User: The target is an N-acetyltransferase domain-containing protein from Ilumatobacter, possibly just one domain of it: MITVRRATLDDFDVMAAAYTAAWREGFRHMFAADVFADDRFDAERREECRASTLQDHIDTYVAENESRVAGFVTASKRGRIVEVDDVWVHPHSWGCGAASALISRVEDDLRAVGGRMLTTWVPEDSPVGRRFFEKIGWRPTGNIELLAVYPQNPNRIFEYSRTLA

The starting binder is a nanobody: QVQLVESGGGLVQAGGSLRLSCAASGSIFRLNTMGWYRQAPGKQREVVATSFRGGSTEYADSVKGRFTISRDNDKNTVDLQMNNLKPEDTADYYCRALGFSSPFIVRLYWGQGTQVTVSS

In silico complex, binder last:
């Protein structure tokens, strides 16, 4: 069973471990092996986690599976809109609904304080990501940015949103 | 969170040169696609140059041979050397970082911009 709560400073080490493990497993086919073999890789991932989580202006939530932290979400407020910034789940906890539970908690907390909308950006080339957000009730807004990774590949990213009643 | 701060803009005569610099905070710099964009008054923002995470680069046709993008992963900077400047290069120039925030989320980070004016 997945439960979700606000993160505290005591969670940082397990959050950083989930982030680092998810990076290694989730992106190993997209980057050369020497990226992951670099002596700096773990320290850089830990520092990125520190810099982008547990800050006063960033809401950070952790998901627990049987009392073990399975992953986290960060969200930042820009006026009446919240952007979902990071969603990272430890590979040992993939497929158990942790990502959707994390996002649902951000939505519920925003609704409770009268917030109106959440947004994120999803790559066109990620049908899994697009289906994930659509399944949990998010819809494309029509805003598109160019990824511009390769000139002959029309790589786009689509803005997705959830409007709260 | 990545923060991007541009510098090096200013006024220059046609045929002159400027070097723009973008300093990135945070440690995700070397794995990000970095780029320079520009927006002239009344126009849409357009890509000028891209530095891909494998070291390759790409340029808009209008700046090829005149502009050079370079990055320093140790200093977390990406620079744009602009030579043989023309009045049509007048624009606000923006640094952009693009990176993954999960296997299915991408984050866009923009700097505040630096103004380049090329007088004739």
């Amino acid at each position: 069973m997945i439960t979700v709560r606000r993160a505290t400073l005591d969670d940082f080490d397990v959050m950083a471990a989930a982030y680092t493990a998810a990076w290694r497993e989730g992106f190993r086919h997209m980057f050369a092996a020497d990226v992951f073999a670099d002596d700096r890789f773990d320290a850089e991932r830990r520092e990125e986690c520190r810099a982008s989580t547990l800050q006063d202006h960033i809401d950070t939530y952790v998901a627990e599976n049987e009392s073990r932290v399975a992953g986290f979400v960060t969200a930042s407020k820009r006026g009446r809109i919240v952007e979902v910034d990071d969603v990272w789940v430890h590979p040992h906890s993939w497929g158990c609904g942790a990502a959707s539970a994390l996002i649902s908690r951000v939505e519920d907390d925003l609704r409770a304080v009268g917030g109106r909308m959440l947004t994120t950006w999803v790559p066109e080339d990620s049908p899994v990501g697009r289906r994930f957000f659509e399944k949990i009730g998010w819809r494309p807004t029509g805003n598109i940015e160019l990824l511009a990774v390769y000139p002959q590949n029309p790589n786009r990213i689509f803005e997705y949103s959830r409007t709260l009643a | 969170q990545v923060q991007l701060v541009e510098s090096g803009g200013g006024l220059v005569q046609a045929g002159g040169s400027l070097r723009l610099s973008c300093a990135a905070s945070g440690s995700i710099f070397r794995l990000n696609t970095m780029g320079w964009y520009r927006q002239a008054p009344g126009k849409q923002r357009e890509v000028v140059a891209t530095s891909f995470r494998g070291g390759s680069t790409e340029y808009a046709d209008s700046v090829k041979g005149r502009f050079t993008i370079s990055r320093d992963n140790d200093k977390n900077t990406v620079d744009l050397q602009m030579n043989n400047l023309k009045p049509e290069d007048t624009a606000d120039y923006y640094c952009r970082a693009l990176g993954f925030s999960s296997p299915f989320i991408v984050r866009l980070y923009w700097g505040q911009g630096t103004q380049v004016t090329v007088s004739s």

Where does it sit on the target?

Advisor: CDR3 lies along the target's strands at D85 to W88 and at W121, and reaches helix residues F27, M30, F132 and F133. CDR1 meets a charged helical patch around the target's R40, E44 and E48, while CDR2 touches its F31 and A148. Numbering is sequential along each chain, not by an antibody scheme. All structures and outcomes here are computed predictions, untested by experiment.

User: The first candidate has F100I and S102E in CDR3, where F100 rests on the target's F27 and M30, and S102 on its V87. Is it correct to say that it outperforms the starting design?

Advisor: No, it is predicted to underperform. It has no reliable pose, so contacts cannot explain the loss, and neither change can be singled out.

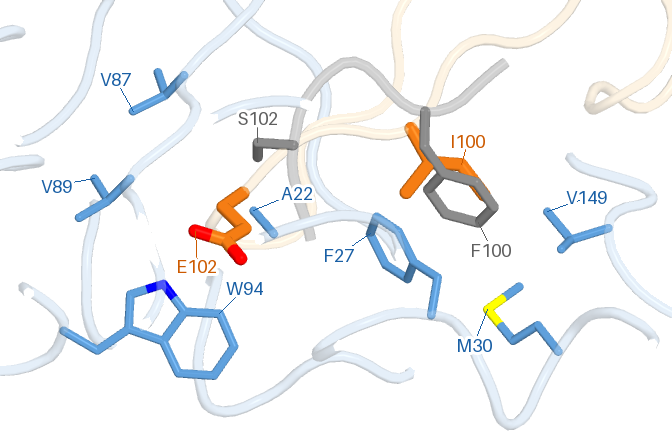
F100I and S102E near the target's F27, M30 and V87, with old side chains gray, new ones orange and target residues blue. Only one of the repeated predictions is pictured each time, with dashes for its possible hydrogen bonds; only those that persist from model to model count as bonds in the text.

User: In CDR1, R30 forms a salt bridge with the target's E44 but lies near its positive R40 and R45. Is binding lower or higher after R30N?

Advisor: Neither; predicted binding is essentially the same, so R30 stays. N30 makes no lasting contact, while the binder's S27 gains a hydrogen bond to the target's E48. Losing attraction and repulsion together may even out.

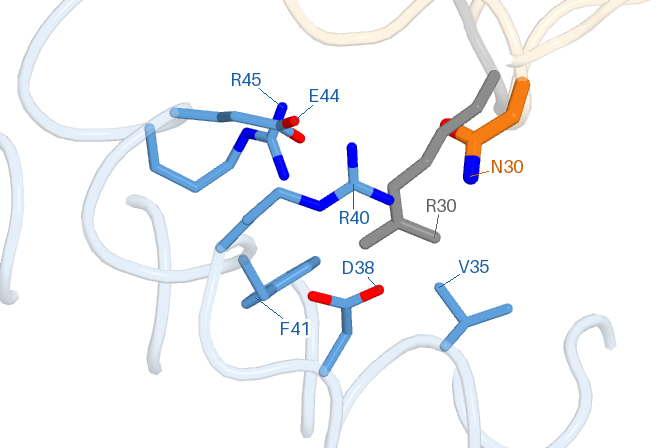
R30N beside the target's R40, E44 and R45.

User: R53 in CDR2 leans against the target's F31. If the R53F candidate were built, would it beat the starting design?

Advisor: Most likely, yes, according to the prediction, and it becomes the best design so far. F53 touches the same F31, and an aromatic ring probably suits that nonpolar neighbor better than a charged side chain does.

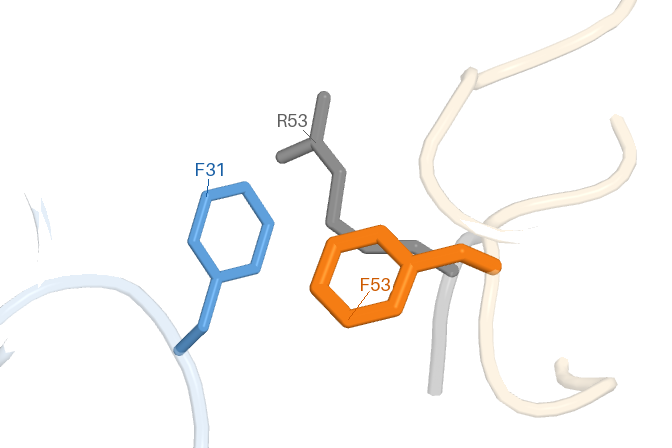
R53F beside the target's F31.

User: Next come F29L and N32L in CDR1 with G54D in CDR2. None of the old residues holds a steady target contact. Will the target be bound less tightly?

Advisor: No, more tightly in the prediction, and all three are carried forward. D54 lies against the target's Y150 and hydrogen-bonds to the backbone of V149 and Y150. L29 and L32 make no steady contact, but the binder's I28 now meets the target's D38 and R40, and R30 pairs with the target's D34. The gain cannot be assigned to one change.

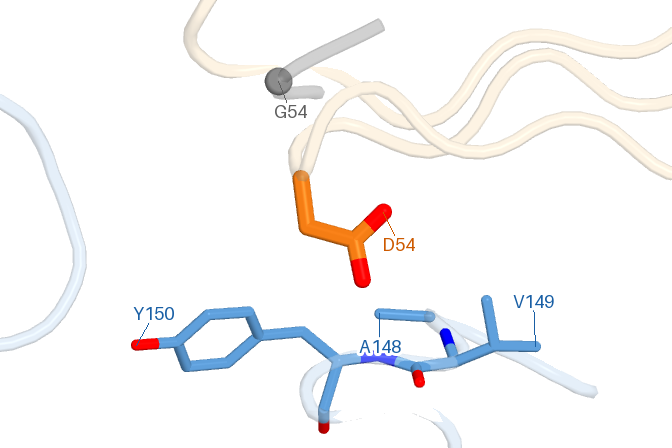
G54D near the target's A148, V149 and Y150, with the old binder laid onto the new pose.

User: G26 in CDR1 grazes the target's E44, S56 in CDR2 grazes its V149, and R96 in CDR3 forms a salt bridge with its E145. Should G26E, S56Y and R96H together count as a gain of binding?

Advisor: No, the candidate loses predicted binding and is dropped. E26 pairs with the target's R45 but sits near its negative E44 and E48. Y56 meets the target's P151, and H96 only brushes its L147. Charge repulsion and the lost E145 bridge are both plausible causes.

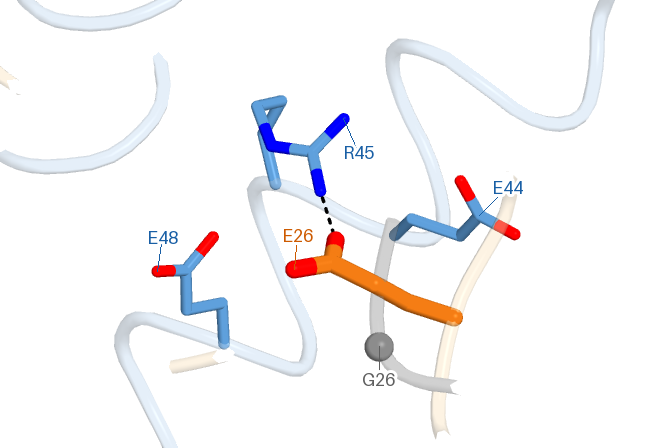
G26E among the target's E44, R45 and E48.

User: The binder's D54 hydrogen-bonds to the target's backbone at V149 and Y150. Does D54N compromise binding relative to the best design so far?

Advisor: No, it is predicted to match it, and D54 stays. N54 only skims the target's P151, while the binder's N76 gains a hydrogen bond to the target's R40. The aspartate's hydrogen bonds therefore seem dispensable.

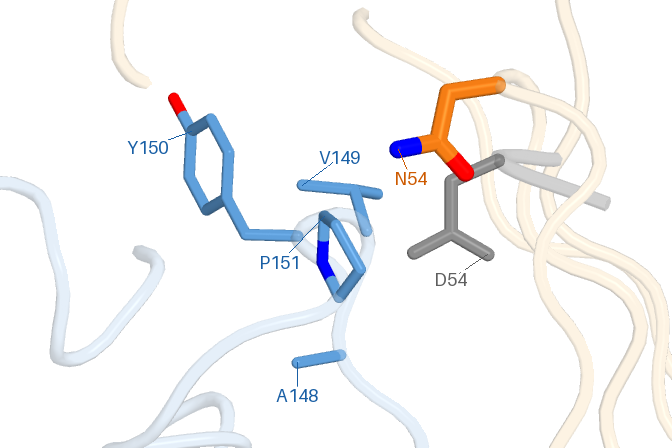
D54N beside the target's V149, Y150 and P151.

User: L108 in CDR3 sits against the target's W121 and E145. Is it correct to say that L108I outperforms the best design so far?

Advisor: No, computed performance is on par, so L108 stays. I108 keeps both contacts and adds the target's I157, suggesting that either nonpolar shape fits.

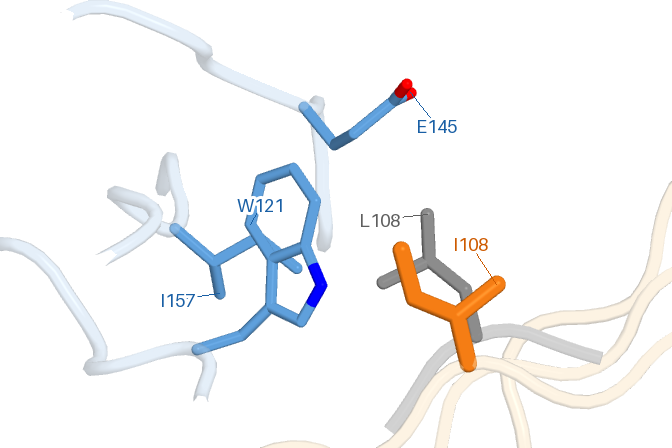
L108I with the target's W121, E145 and I157.

User: The binder's R30 now pairs with the target's D34 and touches V35. F100 nestles among the target's W23, F27, M30, F31 and L147, and I105 in CDR3 meets its V87 and F133. Is binding lower or higher after R30S, F100G and I105L?

Advisor: Predicted binding is far lower, and the candidate is discarded. No dependable pose emerges. Removing the ring from that hydrophobic cluster is a plausible cost, but the other changes may contribute too.

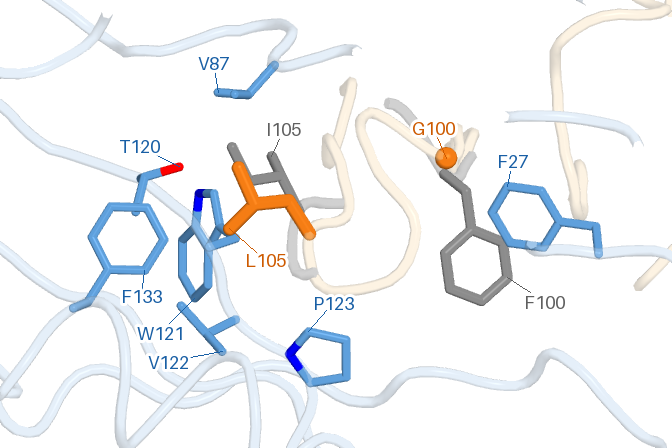
I105L and F100G near the target's F27, V87 and F133.

User: Another candidate combines G26N, R30W and R107Q. G26 grazes the target's E44, R30 holds its D34 and V35, and R107 in CDR3 forms a salt bridge with its D85. If built, would this beat the best design so far?

Advisor: Probably not; it is expected to fall short and is not kept. N26 brushes the target's E48, W30 retains its V35, and Q107 hydrogen-bonds to its D85. Both salt bridges disappear, along with some neighboring CDR1 packing, and any of these losses could matter.

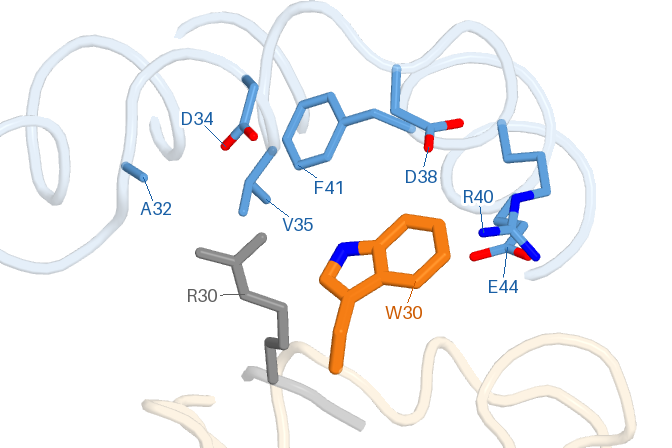
R30W near the target's D34, V35 and D38.

User: Will the target be bound less tightly after F100I alone, which replaces the ring lying among its W23, F27, M30, F31 and L147?

Advisor: Yes, less tightly in the model, so F100 stays. I100 keeps the target's W23, F27 and F31 and adds W88, but loses M30 and L147. The larger, flat ring probably fills this aromatic pocket better.

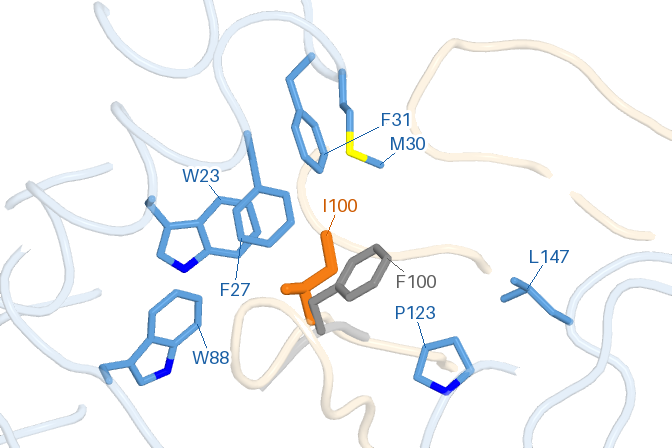
F100I among the target's W23, F27, M30, F31 and W88.

User: S101 in CDR3 touches the target's D86, hydrogen-bonds to its D85 backbone, and uses its own backbone to bond with the target's V87 and W88. Should S101A be considered a gain-of-binding change?

Advisor: No, it is predicted to be neutral and is not adopted here. A101 loses only the bond to D85, so the hydroxyl appears to add little.

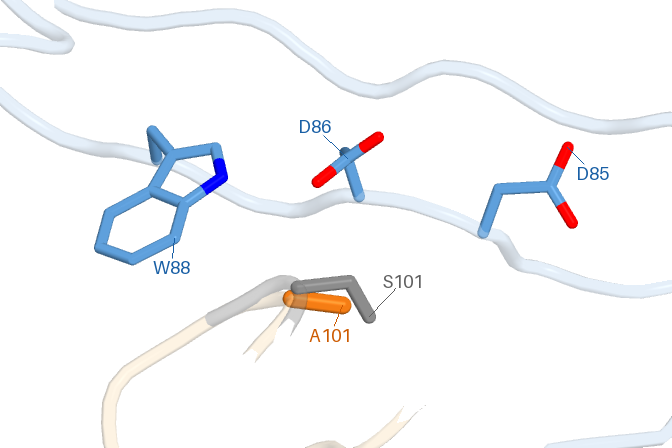
S101A beside the target's D85, D86 and W88.

User: Does R30G, which removes the binder side chain touching the target's D34 and V35, compromise binding?

Advisor: Yes, severely in the prediction, so R30 stays. G30 has only a glancing contact with the target's W23, and the binder's L98 loses the target's I157. The missing salt bridge may not be the whole reason, since asparagine is tolerated in the starting design. Glycine may also make CDR1 too flexible.

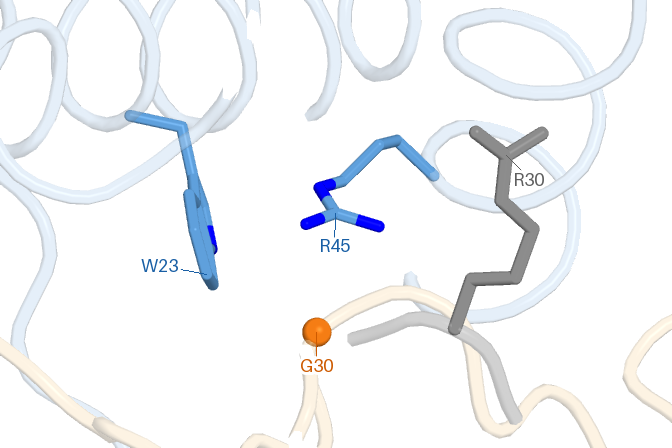
R30G near the target's W23 and R45, with the old binder laid onto the new pose.

User: I28 in CDR1 lies against the target's D38, R40 and F41, and its backbone bonds to the target's E44. Is it correct to say that I28F outperforms the best design so far?

Advisor: No, modelled binding is on par, and I28 stays. F28 keeps the target's R40 and E44 and trades D38 and F41 for V35, apparently an even exchange.

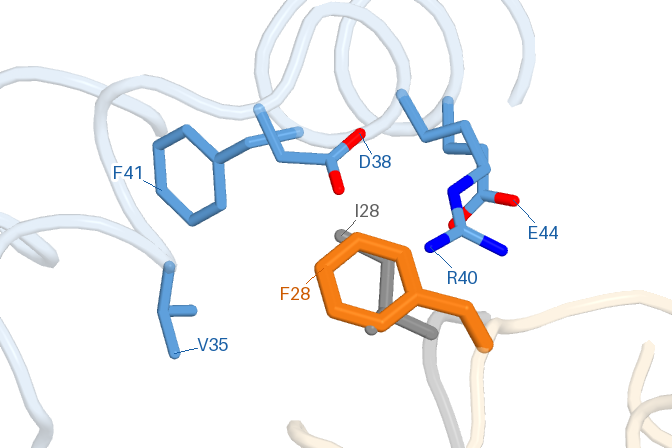
I28F near the target's V35, D38, R40, F41 and E44.

User: L98 in CDR3 touches the target's L147 and I157, and S101 lies along its D85 to W88. Is binding lower or higher after L98I with S101A?

Advisor: Higher, as predicted by the model, and both changes are carried forward. I98 keeps its neighbors and adds the target's V149, while A101 again gives up only the D85 bond. Since S101A alone is neutral, the gain probably comes from a closer fit of isoleucine, though the two changes could cooperate.

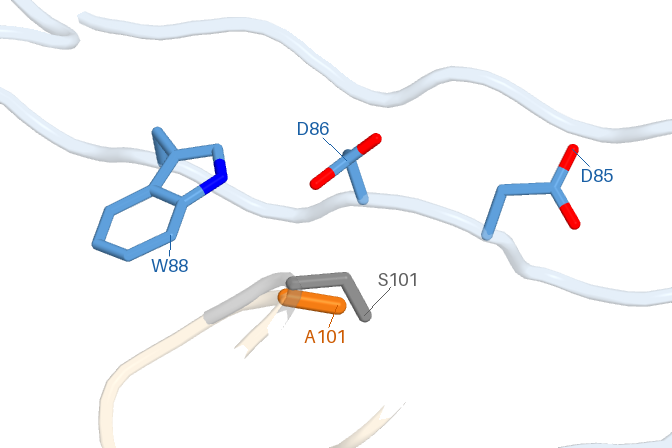
S101A with the target's D85, D86 and W88.

User: The binder's F53 now touches the target's M30, F31 and Y150, and I105 its V87 and F133. If a candidate with F53M and I105L were built, would it beat the best design so far?

Advisor: Probably not; it is predicted to fall far short and is dropped. M53 keeps the target's F31 and adds V149 but loses M30 and Y150. L105 keeps its neighbors and adds the target's T120. The binder's T33 and Y37 also lose hydrogen bonds to the target's V149 and E145, while its own Q1 gains contacts. That suggests a shifted pose, which either change could cause.

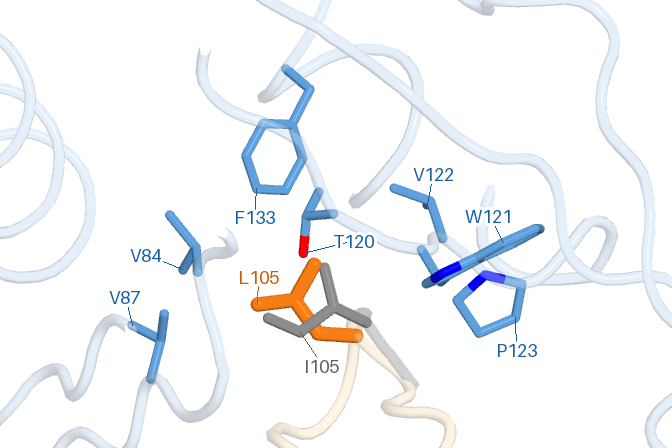
I105L near the target's V87, T120 and F133.

User: Which design is best overall?

Advisor: The one carrying F29L, N32L, R53F, G54D, L98I and S101A. It has a confidently modelled interface and is predicted to bind far better than the start.

Its sequence is: QVQLVESGGGLVQAGGSLRLSCAASGSILRLLTMGWYRQAPGKQREVVATSFFDGSTEYADSVKGRFTISRDNDKNTVDLQMNNLKPEDTADYYCRAIGFASPFIVRLYWGQGTQVTVSS

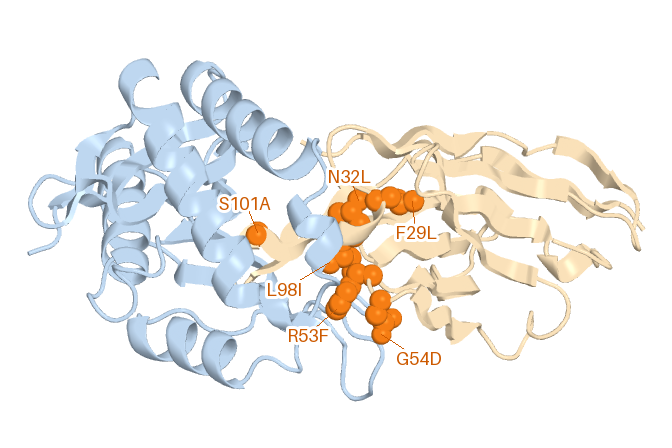
The whole final complex, with the target pale blue, the binder pale orange and side chains that differ from the start as orange spheres.

User: What does this target want from a binder?

Advisor: The predictions favor a largely hydrophobic CDR3 whose backbone, at 101 and 106, bonds to the target's V87 and W121. They favor an aromatic ring at binder position 100 for the target's W23, F27, M30 and F31, another at 53 beside F31, and probably isoleucine at 98 against the target's L147, V149 and I157. The binder's F104 and I105 cover the patch around the target's F133, though neither is changed alone.

Around this core, the binder's R30, R96 and R107 pair with the target's D34, E145 and D85/D86, respectively. Some binder positions allow a choice: isoleucine or phenylalanine at 28, aspartate or asparagine at 54, serine or alanine at 101, and leucine or isoleucine at 108.

The predictions argue most directly against glycine at 30 and a smaller side chain at 100. An acid at 26, glutamate at 102, methionine at 53, leucine at 105 and loss of arginine at 96 or 107 also call for caution, although each appears only in a losing combination.